Client: What is the target, and where does the binder sit on it?

Consultant: It is a response regulator from Anatilimnocola floriformis, possibly just one domain of the protein. The site is a largely helical surface with an adjoining loop. Every structure and binding effect discussed here is computed, not measured, however plausible it sounds.

Client: Here is the target sequence: MSVEGNDVLVIDDNSDSAHVLALLLRSWGYRARIAYSALEGLDAAKSSKPKCIVSDIGMPGMTGYDLARLIRQDDQLRDVPLIAFTAYSEPHEALKAGFDSHLVKTTDPLLIKDLLAKIVTMDKRLDQSEDLIKKQGEVIAEARDVMREVHKDVKEIKEELKEVKEDVGQIKKEIKEKS

And here is the starting binder: QDFESKSELSLKLEKIIAKFLKKWEKGDPNALENFPKELLEFLKKIKNPKQRKYFKKLIVSLMRFFMNMFGSKGEGSEDQEEQYKKFMKELEKI

Modelled complex:
């Protein structure tokens, strides 16, 4: 499904990190805005409600946790999907503060792409929509974790297959040498 | 001929990245071979020195992001590190 034209707000005090993520988002067809602090991000979100917010946590002064709490208390912004994108794995604290998902900055870009596409294409006109949106965010986070486990398992299987192929080749060589 | 805007240059870079990511998604073994070359050619064509410096910094950050991702996966990290060093060496000439 097309994600073109959907507005994503990136919040990160590290300008290099923010610009790289914005560049990836734009390469996938999103409109991406950047804010370099939690306060700047909150102001930007209030000025023009984004479809999704991707925020770092470890920002000086007001943290991403503080930002998440303020967003969830704001009548106009409380339903905006909020993704933590951070250098460290802190999923429990992020979810407690109000983030719908947690991604580390070393995450495979294809997983980031998949998560964002699912978030921005969800139909928000469903009955009982606030509860369903929160449950969908939890499902997306769980799907991301399952996908990560599958990629890990595939990598391990590939390594085991490589070893088996090497062992079979060695056994074949030894059999020929004995004949 | 004339100066390209920052917006026009950004769009060109976005297309280069999209092309690379699409090949990467398909498991194309040649995805990593052409991407650095296209980034260098993009930079060489920027006439405005301030714009070239801006996009050079952005591309360094982009390549560092991809190298950190590959390093955490462990796949081909030694070969990719050599390619990264080669790319950075060529980048310094620009």
């Amino acid at each position: 499904m097309s994600v073109e034209g959907n507005d994503v707000l990136v919040i990160d005090d590290n300008s290099d990190s923010a610009h790289v993520l914005a560049l990836l988002l734009r390469s996938w067809g999103y409109r991406a805005r950047i804010a370099y602090s939690a306060l700047e991000g909150l102001d930007a979100a209030k000025s023009s409600k984004p479809k999704c917010i991707v925020s770092d946590i470890g920002m000086p002064g007001m943290t991403g946790y503080d930002l998440a709490r303020l967003i969830r208390q704001d009548d106009q912004l409380r339903d905006v999907p909020l993704i933590a994108f951070t250098a460290y794995s802190e999923p429990h604290e992020a979810l407690k503060a109000g983030f719908d998902s947690h991604l580390v900055k070393t995450t495979d870009p294809l997983l980031i792409k998949d998560l964002l596409a699912k978030i921005v294409t969800m139909d928000k006109r469903l009955d009982q929509s606030e509860d369903l949106i929160k449950k969908q965010g939890e499902v997306i986070a769980e799907a991301r974790d399952v996908m990560r486990e599958v990629h890990k398992d595939v990598k391990e299987i590939k390594e085991e297959l490589k070893e088996v192929k090497e062992d079979v080749g060695q056994i074949k060589k030894e059999i020929k040498e004995k004949s | 001929q004339d100066f390209e805007s920052k917006s026009e240059l950004s769009l060109k870079l976005e297309k280069i990245i999209a092309k690379f990511l699409k090949k990467w998604e398909k498991g194309d073994p040649n995805a990593l071979e052409n991407f650095p070359k296209e980034l260098l050619e993009f930079l060489k064509k920027i006439k405005n020195p301030k714009q070239r410096k801006y996009f050079k910094k952005l591309i360094v950050s982009l390549m560092r992001f991809f190298m950190n991702m590959f390093g955490s996966k462990g796949e081909g990290s030694e070969d990719q590190e050599e390619q990264y060093k080669k790319f950075m060496k060529e980048l310094e000439k620009i």

How do they meet?

Consultant: The binder uses its first and third helices. From helix 1, Leu13, Glu14, Ile17, Ala18 and Leu21 cover the target's Leu23, Arg26, Ser27 and Trp28, while Trp24 and Glu25 reach its Leu110. From helix 3, Leu58, Phe65, Phe66 and Met69 spread over the target's His19, Val20, Leu23, Leu24, Asp108 and Pro109. Salt bridges join binder Glu25, Lys57 and Lys73 to target Lys113, Asp16 and Asp108, respectively. Each variant mutates the binder and is compared with the running best, initially this design.

Client: What happens with Glu25Asp and Phe65Met together?

Consultant: The pair is predicted to weaken binding. The shorter Asp25 loses the salt bridge to target Lys113 and only grazes Leu110. Met65 keeps the target's Val20 and Leu24 but lets go of Pro109. Binder Leu58 and Leu62 pick up some packing, apparently too little to compensate. Either mutation could be responsible.

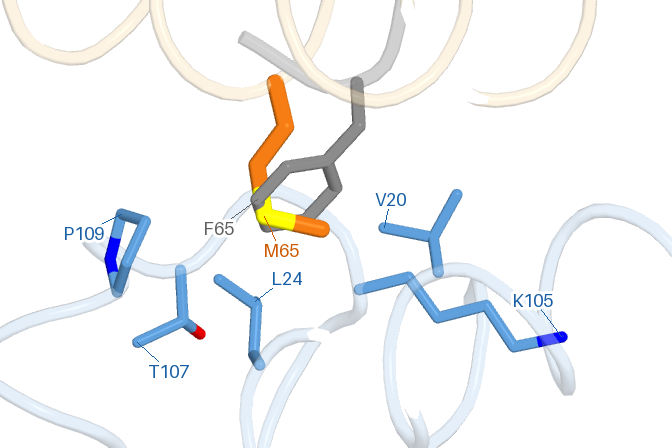
Phe65Met, with the old side chain in gray, the new one in orange and target residues including Val20, Leu24 and Pro109 in blue. Throughout, dashed lines are the polar contacts of just the one model drawn; the text follows the consensus of the predictions, so the two can differ.

Client: And Glu25Met with Tyr54His?

Consultant: Predicted binding is greatly reduced. Met25 gives up the charge that pairs with target Lys113, and His54 replaces a helix 3 tyrosine that brushes target His19. The variant has no reliable modelled placement, so its contacts cannot tell us which mutation matters.

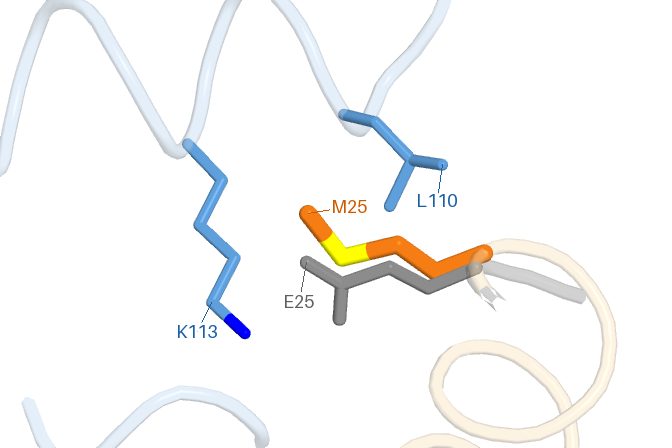
Glu25Met, shown with the target's Leu110 and Lys113.

Client: What about Phe65Tyr?

Consultant: This is predicted to strengthen binding. The ring still lies against the target's Val20, Leu24 and Pro109, and the added hydroxyl forms a hydrogen bond to the backbone of target Thr107. Tyrosine probably suits this spot because a hydrophobic patch borders a loop with an available polar group. This variant becomes the running best.

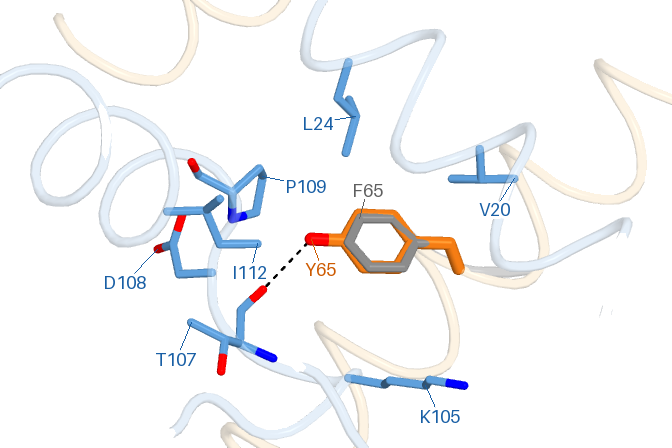
Phe65Tyr among target residues including Val20, Leu24, Thr107 and Pro109.

Client: How does Glu38Asp fare?

Consultant: Predicted binding is essentially unchanged. Position 38 is in the binder's helix 2, and neither acid makes lasting contact with the target. Shortening it keeps the charge and presumably leaves the interface alone. The mutation is not kept.

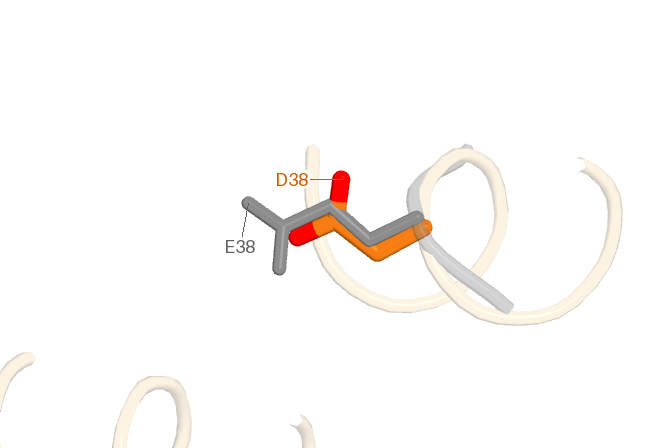
Glu38Asp, with no target residue near enough to be drawn.

Client: What does Phe66Ile do?

Consultant: It scores below the running best. There, Phe66 on helix 3 only skims target Pro109, and isoleucine loses even that. So slight a contact hardly explains the result; the ring may also support the binder's own packing.

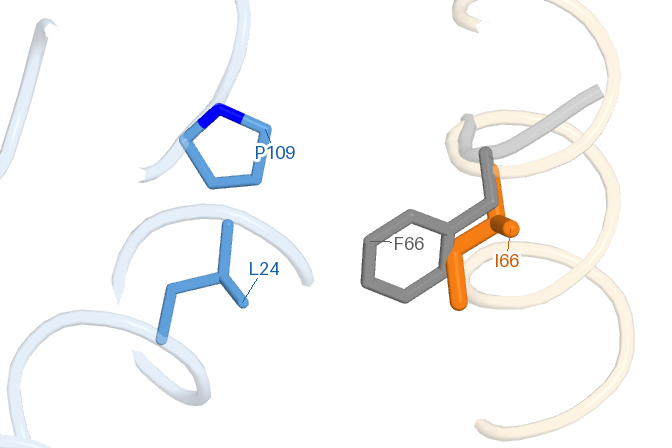
Phe66Ile near the target's Leu24 and Pro109.

Client: And Lys57Arg?

Consultant: It scores about level with the running best and is set aside. With Tyr65 in place, Lys57 has only a faint contact with target Asp16. Arginine retains the positive charge but finds no steady partner, while binder Ser61 gains a hydrogen bond to Asp16. Little seems to be lost or won overall.

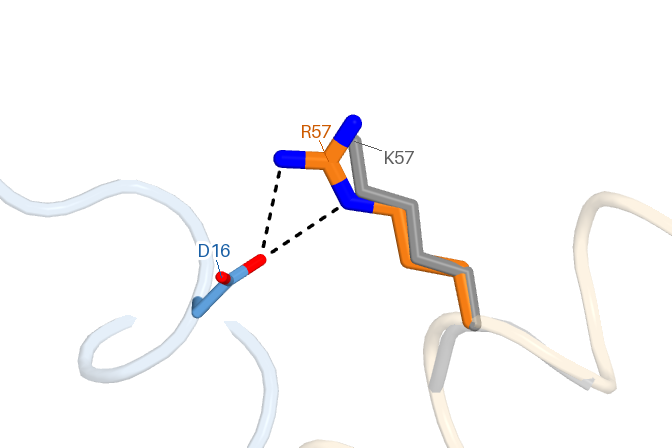
Lys57Arg beside the target's Asp16.

Client: What is the effect of Leu58Ile?

Consultant: Predicted binding is reduced. Leu58, on helix 3, rests against both His19 and Leu23 of the target, whereas isoleucine holds only Leu23. The two side chains are equal in size, but isoleucine branches closer to the backbone, so shape is the likely difference.

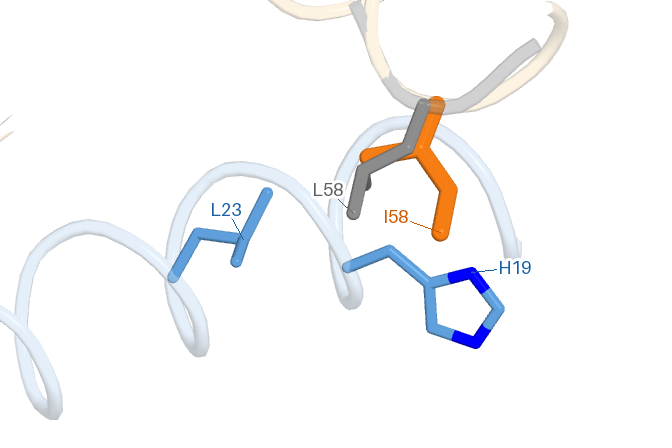
Leu58Ile with the target's His19 and Leu23.

Client: What about Lys57His?

Consultant: Predicted binding stays about the same. Histidine lies against target Asp16 and hydrogen-bonds to it, where lysine makes only glancing contact. The closer fit brings no evident benefit, perhaps because water competes for such polar groups. Lys57 stays in the running best.

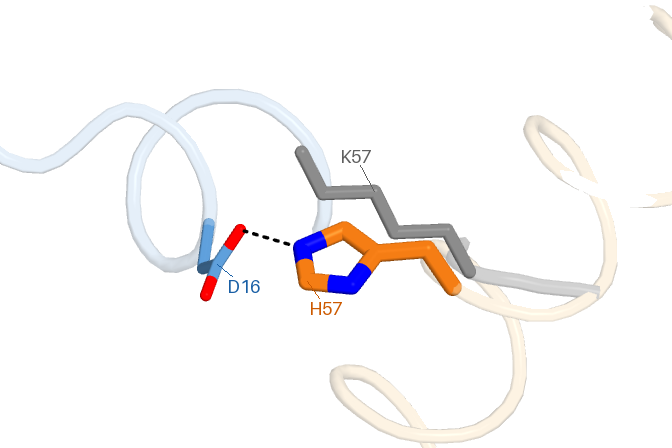
Lys57His next to the target's Asp16.

Client: How do Trp24Met and Tyr65Leu do together?

Consultant: They are predicted to weaken binding sharply. Met24 scarcely reaches target Leu110, which the tryptophan packs against. Leu65 loses the hydrogen bond to target Thr107 and the contact with Pro109, and merely brushes Val20, Leu24 and Lys105. Binder Phe66 gains packing on the target's Leu24 and Pro109 without rescuing the variant. Smaller side chains probably leave both spots underfilled, though their shares cannot be separated.

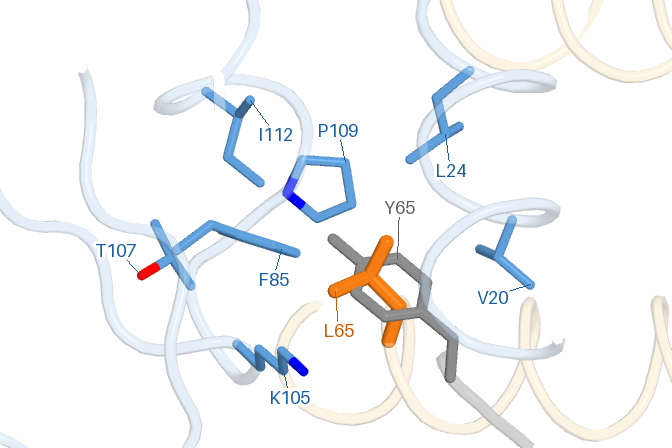
Tyr65Leu amid target residues including Val20, Leu24, Lys105, Thr107 and Pro109.

Client: And Glu14Leu?

Consultant: It scores far below the running best. Glu14, on helix 1, lies against the target's Arg26 and Ser27, polar surroundings that plausibly favor an acid over a hydrocarbon. No dependable complex is predicted with leucine, so that explanation is an inference from the old contacts.

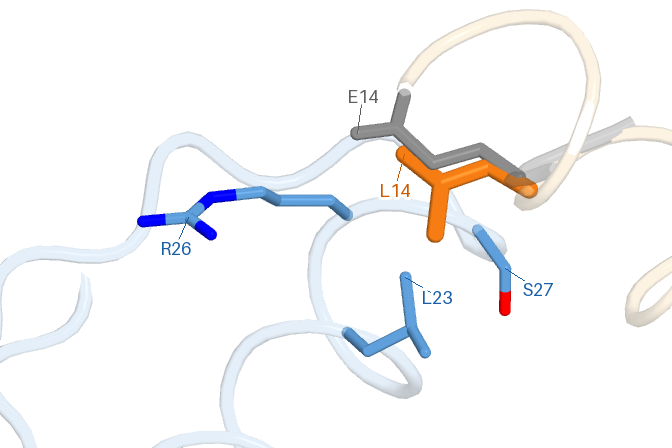
Glu14Leu, laid onto the earlier design's pose, with the target's Leu23, Arg26 and Ser27.

Client: What does Glu14Tyr give?

Consultant: Predicted binding is again much reduced, and the binder's position is again uncertain. Tyrosine offers a hydroxyl but is bulky and uncharged. Like leucine, it removes a negative charge near target Arg26, which may be the common cause, although the glutamate shows packing there rather than a salt bridge.

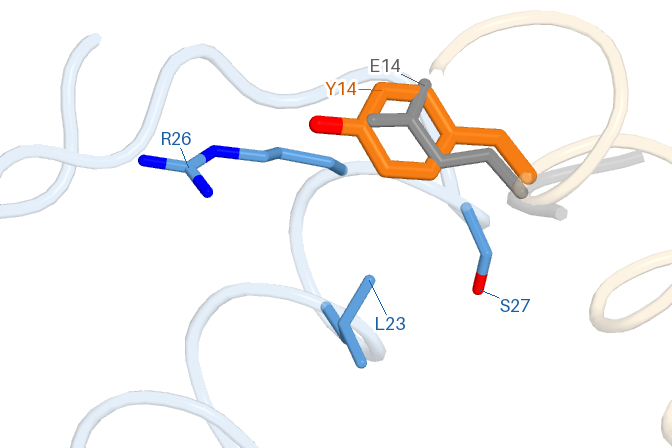
Glu14Tyr near the target's Leu23, Arg26 and Ser27.

Client: What about Glu14Ala with Met69Ser?

Consultant: This pair is predicted to weaken binding greatly. Ala14 still touches the target's Arg26 and Ser27, but carries no charge. On helix 3, Met69 spans the target's Thr106, Asp108 and Pro109, and serine trades all that packing for a hydrogen bond to the Thr106 backbone. Extra contacts from binder Leu58 and Phe66 do not make up the difference. Losing either the acid or methionine's reach could account for it.

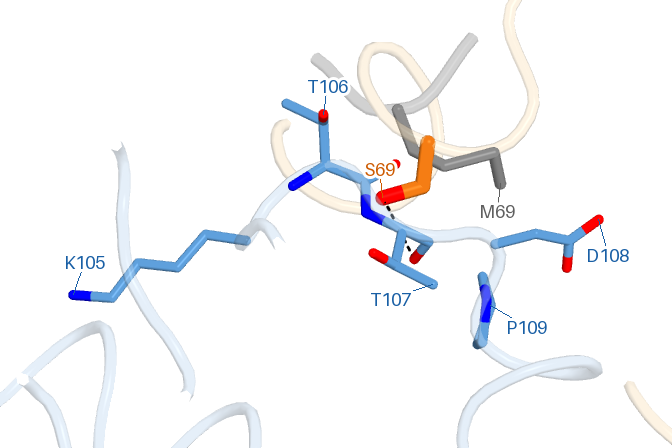
Met69Ser beside the target's stretch from Lys105 to Pro109.

Client: How about Ile17Val with Lys57Arg?

Consultant: Predicted binding is improved, and both mutations join Tyr65 in the running best. Val17, on helix 1, keeps isoleucine's contacts with the target's Leu23 and Ser27. Arg57 now forms a salt bridge with target Asp16, and binder Leu62 gains packing on target Leu23. The smaller valine may let the helices settle closer. Lys57Arg alone makes little predicted difference, so valine appears to be involved, but whether it needs the arginine is unknown.

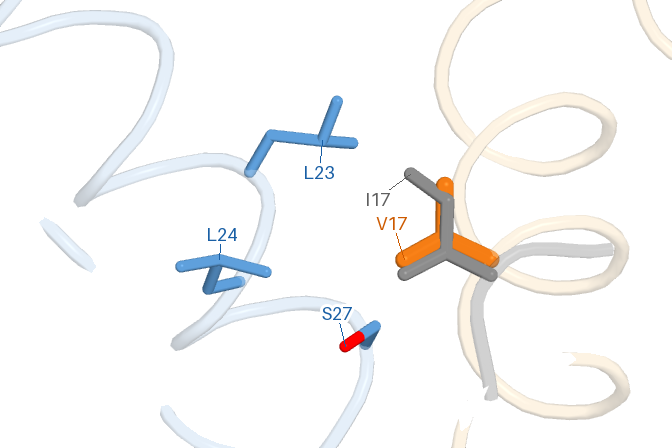
Ile17Val with the target's Leu23, Leu24 and Ser27.

Client: What happens with Glu25Ala?

Consultant: Predicted binding is largely unaffected, and Glu25 is retained. Alanine still contacts target Leu110 but cannot form the salt bridge to Lys113, which therefore looks dispensable. The earlier losses involving position 25 may owe more to the accompanying mutations, or to something particular to aspartate and methionine, than to the missing bridge.

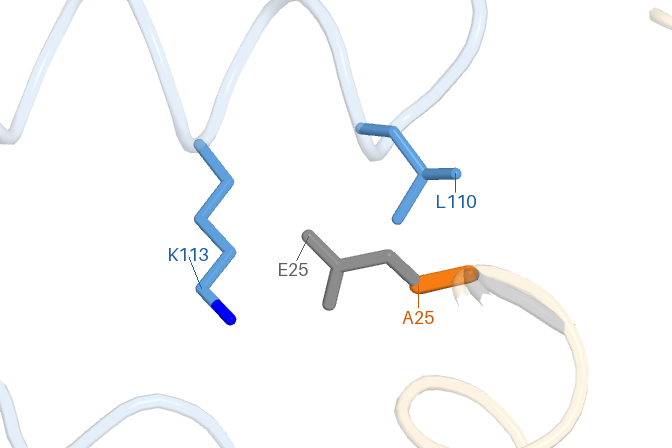
Glu25Ala with the target's Leu110 and Lys113.

Client: And Ser61Ile?

Consultant: It scores far below the running best. Ser61, on helix 3, sits against target Asp16. Isoleucine keeps that contact and adds Val20, but binder Leu58 loses target Leu23 and binder Leu62 loses target Val20. The branched side chain probably props the helix away from the surface, while also putting hydrocarbon beside an acid.

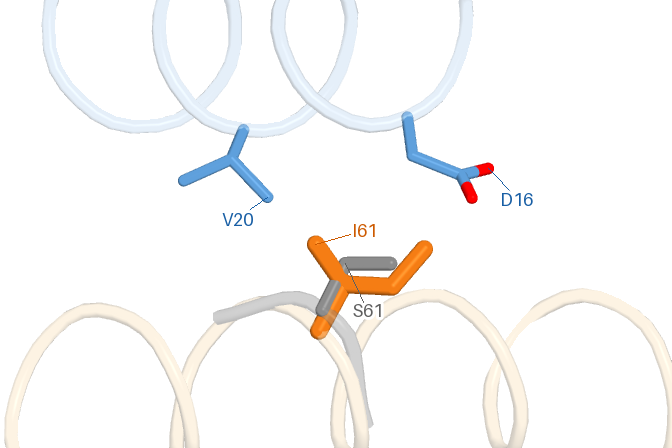
Ser61Ile against the target's Asp16 and Val20.

Client: What do Val17Tyr and Leu62Val do together?

Consultant: Predicted binding drops steeply. Tyr17 adds target Leu24 to the existing Leu23 and Ser27 contacts, and binder Glu14, Leu21 and Phe66 also make gains. However, the shorter Val62 hardly reaches the target's Val20 and Leu23, and binder Leu58 loses target Leu23. The central leucine packing may matter more than the additions, but either mutation could be disturbing it.

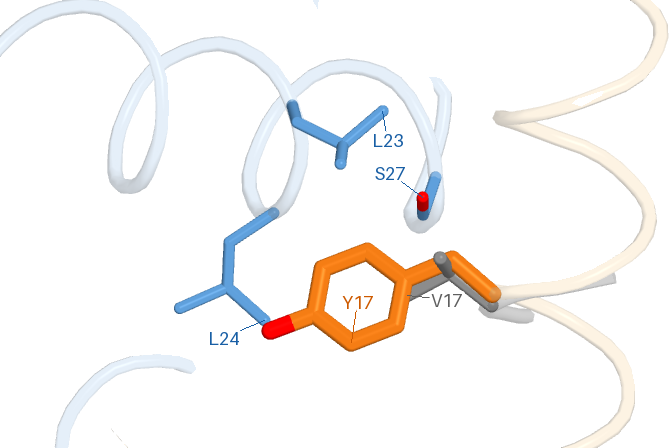
Val17Tyr with the target's Leu23, Leu24 and Ser27.

Client: What about Ala18Leu?

Consultant: It scores about the same as the running best and is not adopted. Both side chains meet target Ser27 from helix 1, and binder Glu14 gains a contact with that serine too. There seems to be room for leucine, but it finds no new hydrophobic partner.

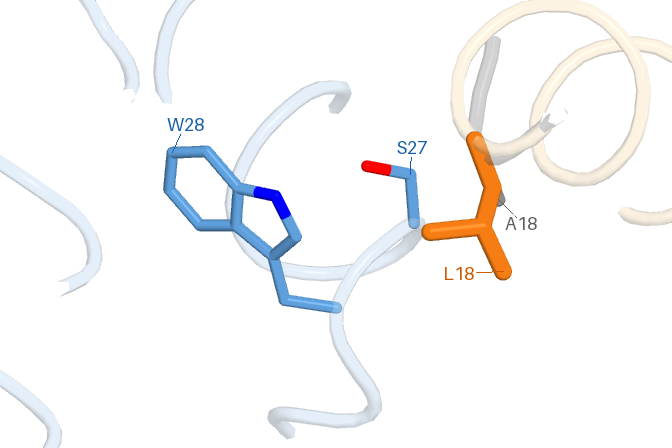
Ala18Leu near the target's Ser27 and Trp28.

Client: Which design comes out best overall?

Consultant: The one carrying Ile17Val, Lys57Arg and Phe65Tyr. It scores far above the starting binder, and its interface is predicted with confidence.

Its sequence is: QDFESKSELSLKLEKIVAKFLKKWEKGDPNALENFPKELLEFLKKIKNPKQRKYFKRLIVSLMRYFMNMFGSKGEGSEDQEEQYKKFMKELEKI

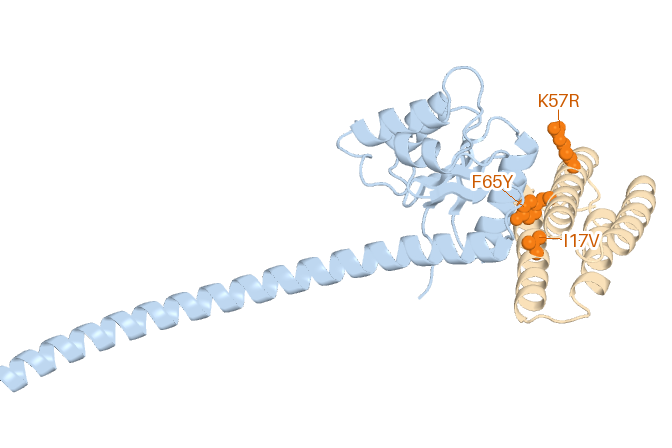
The whole final complex, with the target in pale blue, the binder in pale orange and the side chains that differ from the start as orange spheres.

Client: So what does this target want from a binder?

Consultant: The predictions favor close hydrophobic packing over the target's Val20, Leu23, Leu24 and Pro109. On binder helix 3, that means leucines at 58 and 62 and a tyrosine at 65, whose hydroxyl reaches the target's Thr107 backbone. They also favor Phe66 and a small residue at 61. On helix 1, they favor glutamate at 14, by target Arg26, and a compact hydrophobic residue at 17. Binder Trp24 over target Leu110 and binder Met69 along the loop look worth keeping, though the evidence for them, as for positions 17 and 62, comes from paired mutations.

Around the edge, binder Arg57 and Lys73 complement the target's Asp16 and Asp108, but an added polar contact does not always help. Binder positions 18, 25 and 38 tolerate leucine, alanine and aspartate, respectively. The predictions argue against removing the acid at 14, putting isoleucine at 58, 61 or 66, shrinking the large interface side chains, and gaining contacts at the expense of the central packing.